Side-chain substitutions in a nanobody against a Pedobacter response regulator

The site on this Pedobacter response regulator asks a binder to cover nonpolar groups while accommodating the charged and polar ones beside them. Two helical stretches and an adjoining loop place alanine, proline, phenylalanine and valine among glutamate, arginine and glutamine. All structures and binding effects described here are computed predictions, not experimental measurements.

Target sequence: MKLASQYKCVIIDDDDNGTELLKEYLRAVPKLSLLESFSDPSLAVRAIKNNQQVDFLFLDINMEISGLDIARILRDDVRFIVFVTGDPEHALDAFSVNADRYLVKPVSFQKFVKTVNELECQMTRTNC

Starting nanobody sequence: EVQLVESGGGLVQAGGSLRLSCVASGIIASINQMAWYRQPPGNERDWVATILNSRINYADSVKGRFTVSRDNAKNTLYLQMNSLEPEDTATYYCWDVLNKIWGQGTLVTVSS

This is the structural model for those sequences.
Amino acid sequence: MKLASQYKCVIIDDDDNGTELLKEYLRAVPKLSLLESFSDPSLAVRAIKNNQQVDFLFLDINMEISGLDIARILRDDVRFIVFVTGDPEHALDAFSVNADRYLVKPVSFQKFVKTVNELECQMTRTNC
Amino acid sequence: EVQLVESGGGLVQAGGSLRLSCVASGIIASINQMAWYRQPPGNERDWVATILNSRINYADSVKGRFTVSRDNAKNTLYLQMNSLEPEDTATYYCWDVLNKIWGQGTLVTVSS
């Protein structure tokens, strides 16, 4: 019997290693479902704007088109924006685009789960 | 089809220890990507620990007290639980990440 709804996730990251780690993590959290991962941010923007049911966007910053710009474009199309990036120095910039979380690579599974649970708590208004 | 059977639960006093087992069976059964979850009475399932190939991760609430190990020859995942507290009372489940299969659970009750 299904006990909780699955949350829809999208990954935008042009680095194959980062993408594969996040996919592994998503598979290990029963309440999450990966809709699609994109290495091309332009394709991601088009796909997401045609689908209004994205709960978590995991987004790298350092891409050919900056993840900060992608976040600005998609802010209202996704529920949560979680930056996952190798560069700790963009945290203030992430704040300026109303990102919900900023995770520095490499991200541990513990940190990943904690982040998802905290954001889920905000969405469901469950006592955290 | 993969099937998971947990065992080793029971009643234990606070400060005690238990070892849980999760036996995976089926032609394609594997214990390389597995997780332990627990469901306290009246609550949702909470993450406890994960093995993802060579990476092992623990929830903050159990780190240092719980240890995951496996026996590949027996297709068995273990959860060694030490220094148990009443807050550890729950039904414990193993989860097969790749096949998306839950076990039936084993009840652990920790009394004061």

Residues are numbered sequentially along each chain, not by an antibody scheme. Every substitution is in the nanobody, and each variant is built on and compared with the current lead, initially the starting design.

The first variant combines L52F and K100P. In CDR2, L52 packs against target E24, Y25 and F109, while K100 in CDR3 has no steady contact. Together the changes are predicted to hurt binding. No reliable pose emerges, so neither a bulkier ring nor proline's backbone constraint can be singled out.

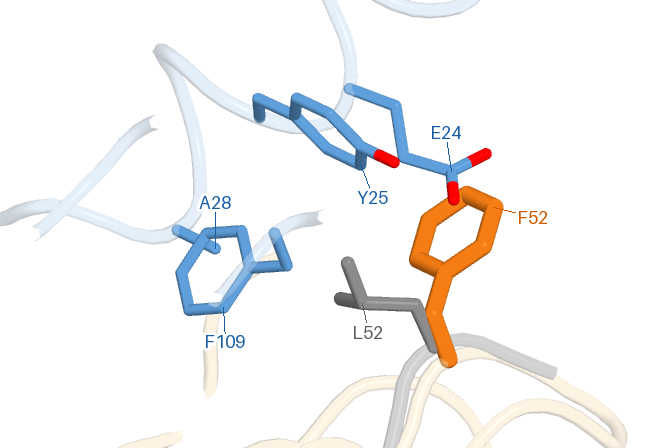
L52F, overlaid on the earlier design's pose near target E24, Y25, A28 and F109, with the old side chain gray, the new one orange and target residues blue. Each close-up shows one of several predicted models, with close polar atoms joined by dashes; some don't hold up in repeat predictions, and the text doesn't count them.

V97W replaces a CDR3 valine that rests against target R27 and A28. Predicted binding deteriorates relative to the current lead. The variant's placement is uncertain, but an indole may be too large to lie against the helix here.

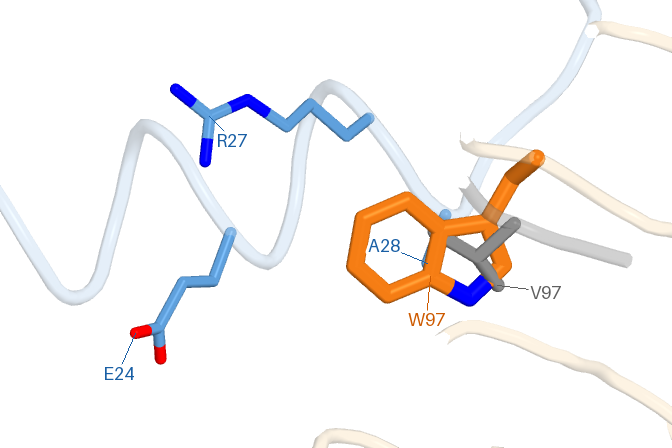
V97W beside target E24, R27 and A28.

L52I and N57M alter two CDR2 residues that both touch target F109, with L52 also reaching E24 and Y25. Predicted affinity goes down. Without a dependable model of the complex, the cause could be isoleucine's branching, methionine's length or both.

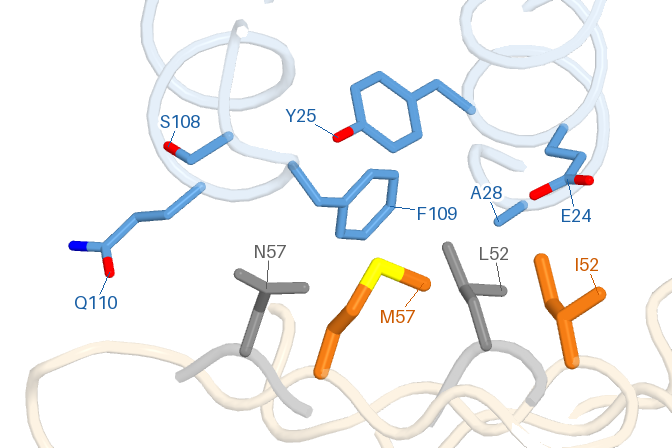
L52I and N57M near target E24, Y25, A28 and F109.

K100R exchanges the CDR3 lysine, which lacks a stable target partner, for another cation. The substitution is predicted to be affinity-enhancing, and the variant becomes the current lead. R100 hydrogen-bonds to the backbone of target R27, P30 and L32, probably because its planar guanidinium can serve several carbonyls at once. Elsewhere, nanobody E44 is no longer close to the like-charged target E120, and nanobody K63 loses its hydrogen bond to target Q110.

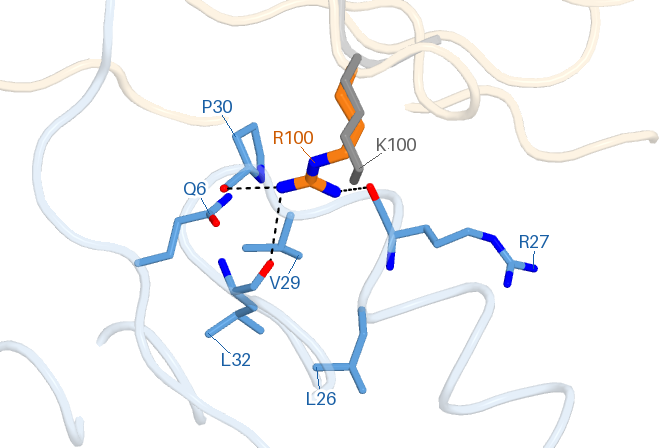
K100R beside target R27, P30 and L32.

I31V and N57F change a CDR1 isoleucine with no steady contact and the CDR2 asparagine lying against target F109. The computed outcome is strongly positive for binding, and both substitutions join R100 in the current lead. V31 also makes no steady contact, whereas F57 packs against F109, plausibly a better match between two aromatic rings, although this comparison cannot divide the credit. Nanobody W95 gains contact with target A28, and nanobody Y37 loses its hydrogen bond to the A28 backbone.

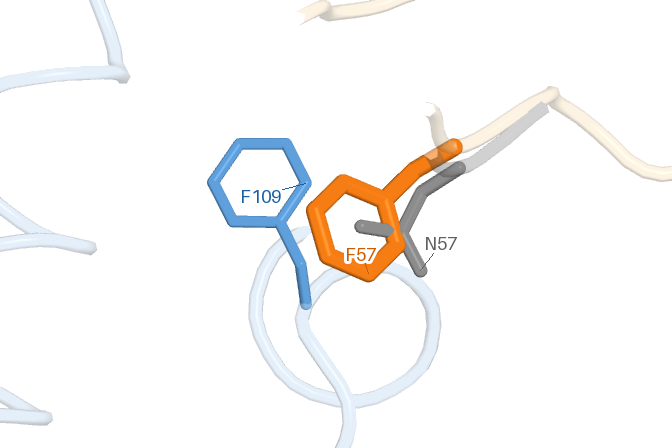
N57F beside target F109.

Q33Y replaces a CDR1 glutamine that does not consistently touch the target. The change is predicted to hurt binding greatly. The tyrosine finds no steady partner either, and nanobody E44 again approaches target E120. That repulsion may contribute, but the contacts do not readily explain so large a loss.

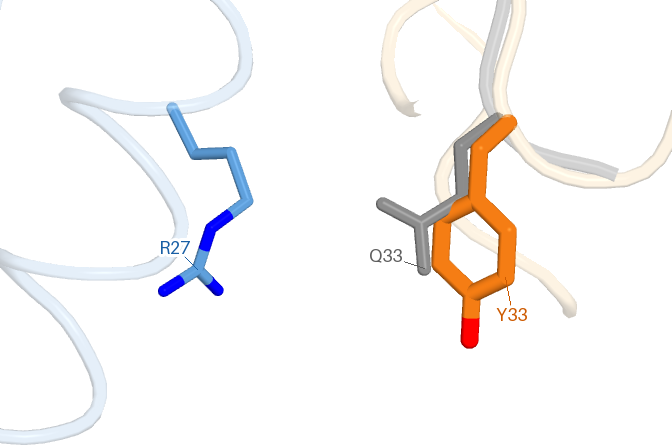
Q33Y near target R27.

Y58L and W95D affect a CDR2 tyrosine that only grazes target Q110 and the CDR3 tryptophan covering target A28 and P30. Modelled binding deteriorates sharply, and the complex cannot be placed with confidence. Putting a carboxylate against a nonpolar patch is a plausible cause, though Y58L may also contribute.

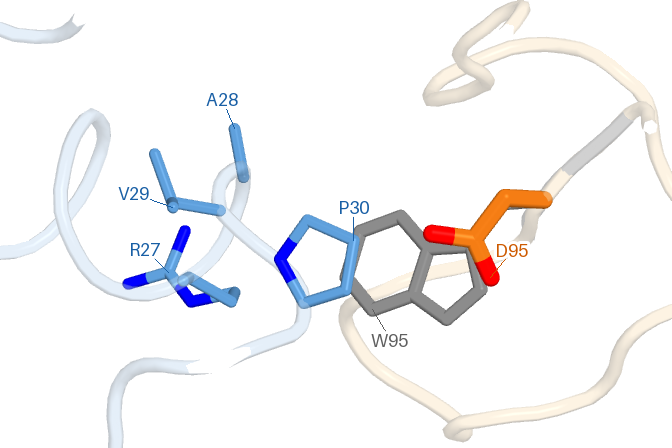
W95D, overlaid on the earlier design's pose near target A28 and P30.

R55T replaces the CDR2 arginine that forms a salt bridge with target E24. Predicted affinity falls. T55 makes no steady contact, presumably because a short, neutral side chain can neither reach the glutamate nor complement its charge.

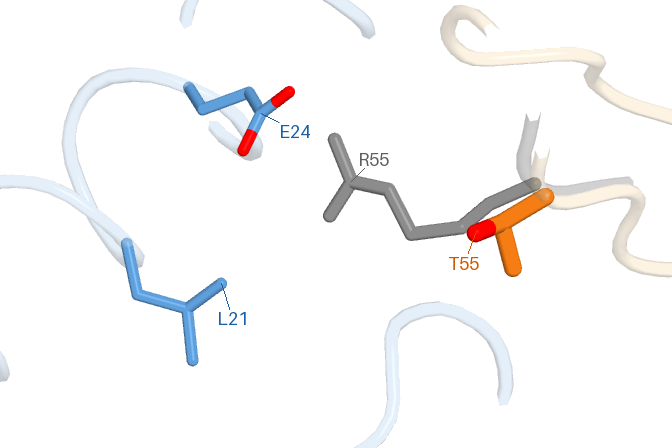
R55T near target L21 and E24.

T50H and R100P change a CDR2 threonine packed against target F109 and the arginine bonded to the backbone of target R27, P30 and L32. The pair is predicted to be strongly affinity-reducing, and yields no trustworthy pose. Proline cannot donate those hydrogen bonds and histidine may crowd F109, but their effects are not separated.

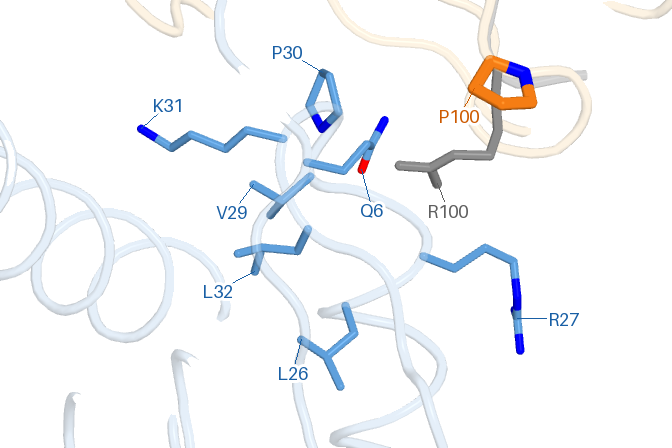
R100P, overlaid on the earlier design's pose near target R27, P30 and L32.

R100I changes only that backbone-binding arginine. Against the current lead, the computed outcome is strongly negative for binding. I100 has no steady contact, consistent with a site that needs hydrogen-bond donors and gains little from hydrocarbon.

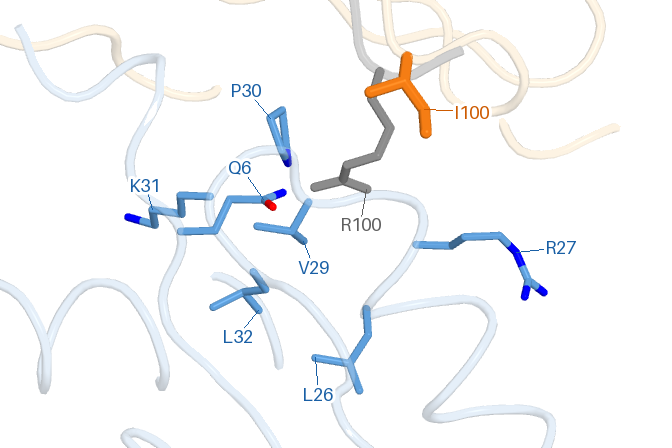
R100I near target R27, P30 and L32.

F57T replaces the phenylalanine lying against target F109. The change is predicted to hurt binding severely. T57 still touches F109, while nanobody Y37 regains its hydrogen bond to target A28 and nanobody W95 loses contact with that alanine. Since V31 is retained, the ring at 57 appears important in itself, probably because it covers more of F109.

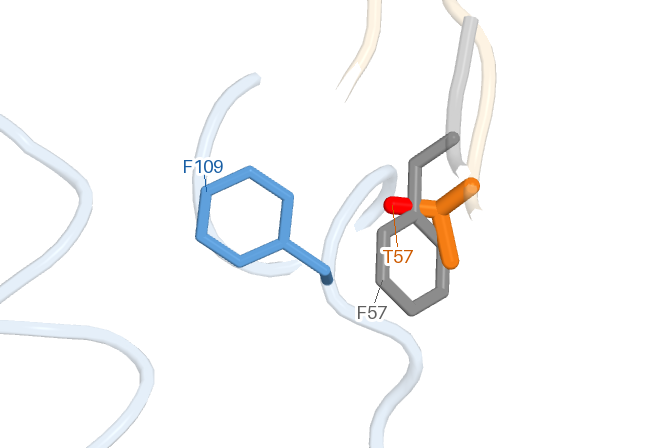
F57T beside target F109.

F57N and R100K restore the starting residues in place of the ring on target F109 and the arginine bonded to target R27, P30 and L32. Predicted binding deteriorates markedly. N57 still touches F109, K100 has no steady partner, and the contacts with target A28 shift as with F57T. This variant differs from the start only by I31V, so that substitution evidently cannot sustain the gain alone.

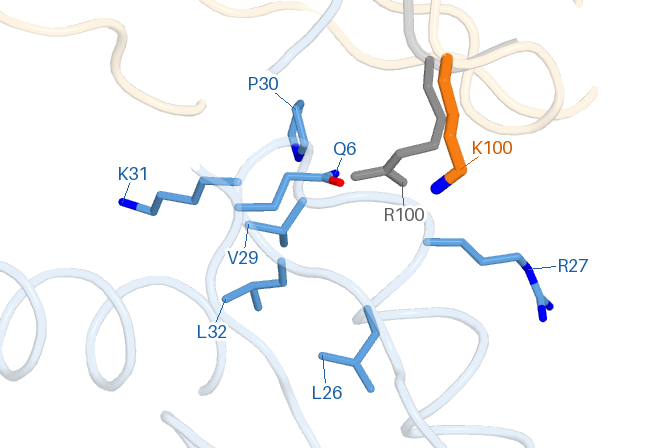
R100K near target R27, P30 and L32.

T50K and R100E put charged replacements at the threonine touching target F109 and the arginine engaging the target backbone. Predicted affinity drops steeply, with no reliable pose. Burying lysine beside a phenyl ring and facing carbonyl oxygens with a carboxylate could each be costly.

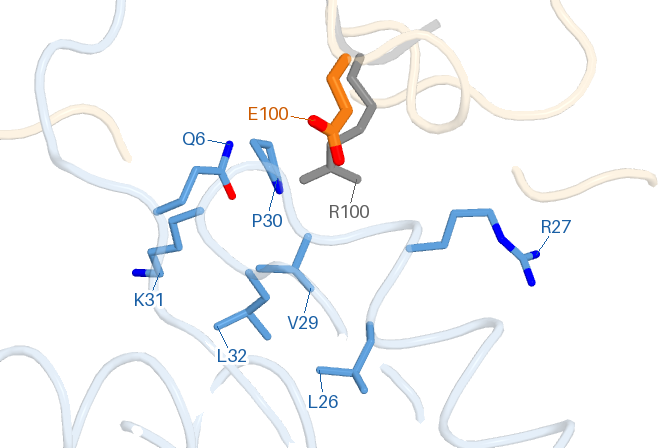
R100E, overlaid on the earlier design's pose near target R27, P30 and L32.

W95E replaces the tryptophan over target A28 and P30, this time with Y58 intact. The substitution is predicted to be strongly affinity-reducing. The binding arrangement is uncertain, but the result agrees with the variant containing W95D and suggests that this patch suits a broad nonpolar surface better than an acid.

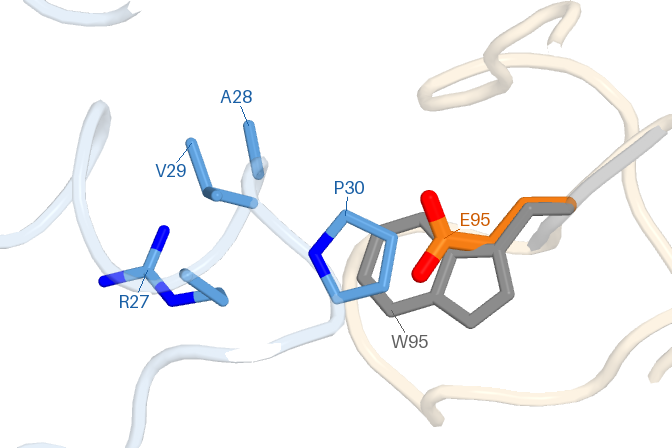
W95E, overlaid on the earlier design's pose near target A28 and P30.

L52V shortens the CDR2 leucine, which in the current lead touches target E24 and A28. The computed outcome is heavily negative for binding. V52 keeps contact with E24 but loses A28. Leucine's particular reach and shape probably matter, since variants containing phenylalanine or isoleucine here also fare worse, albeit alongside other substitutions.

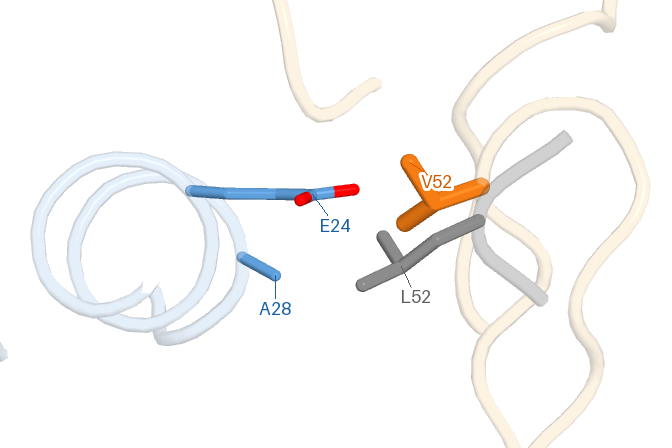
L52V near target E24 and A28.

R100W exchanges the arginine bonded to target R27, P30 and L32 for an indole. The change is predicted to hurt binding greatly, and no dependable pose results. A rigid, bulky ring with a lone NH is unlikely to reproduce the guanidinium's hydrogen bonding.

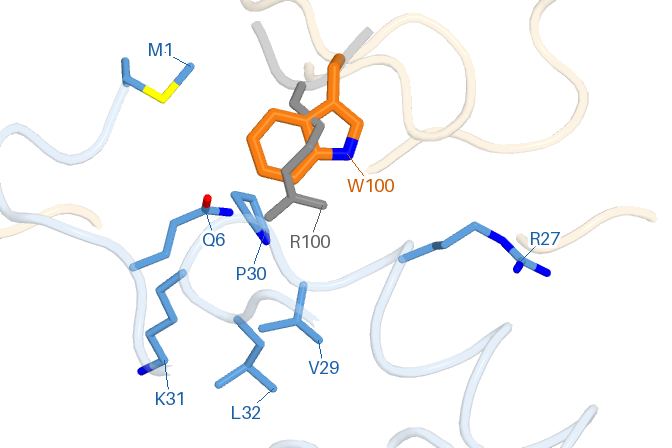
R100W near target R27, P30 and L32.

The best design overall carries I31V, N57F and K100R. It is predicted to bind far better than the starting nanobody, and its interface is modelled with confidence.

Final nanobody sequence: EVQLVESGGGLVQAGGSLRLSCVASGIIASVNQMAWYRQPPGNERDWVATILNSRIFYADSVKGRFTVSRDNAKNTLYLQMNSLEPEDTATYYCWDVLNRIWGQGTLVTVSS

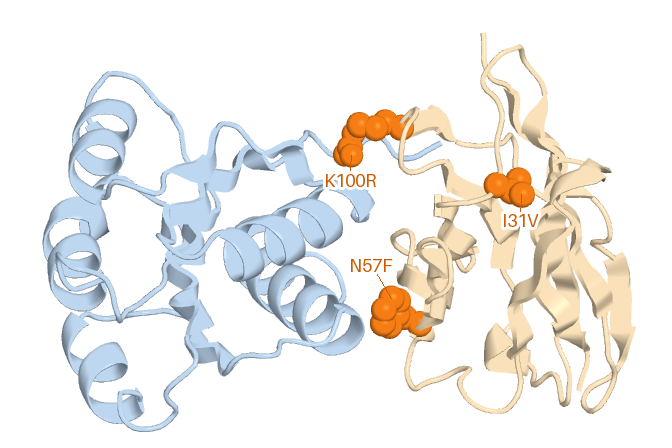
The final complex, with the target pale blue, the nanobody pale orange and side chains differing from the start shown as orange spheres.

For this target, the predictions favor a binder that covers two nonpolar patches and makes specific polar contacts beside them. At target F109 they favor an aromatic ring at nanobody position 57, accompanied by T50 and by framework W47, which also touches target Q110 and V113. Around target A28 and P30 they favor tryptophan at 95, leucine at 52 and a compact valine at 97. Framework Y37 and W102 also cover P30, though they, like W47, are not varied. Arginine is preferred at 55, pairing with target E24, and at 100, bonding to the backbone of target R27, P30 and L32, where lysine's charge alone appears insufficient.

The predictions disfavor acids at 95, small polar residues at 57, shortening at 52 or 55, large aromatics at 33 or 97, and every tested alternative to arginine at 100. The case against histidine or lysine at 50 and leucine at 58 is weaker, because each appears only alongside another substitution.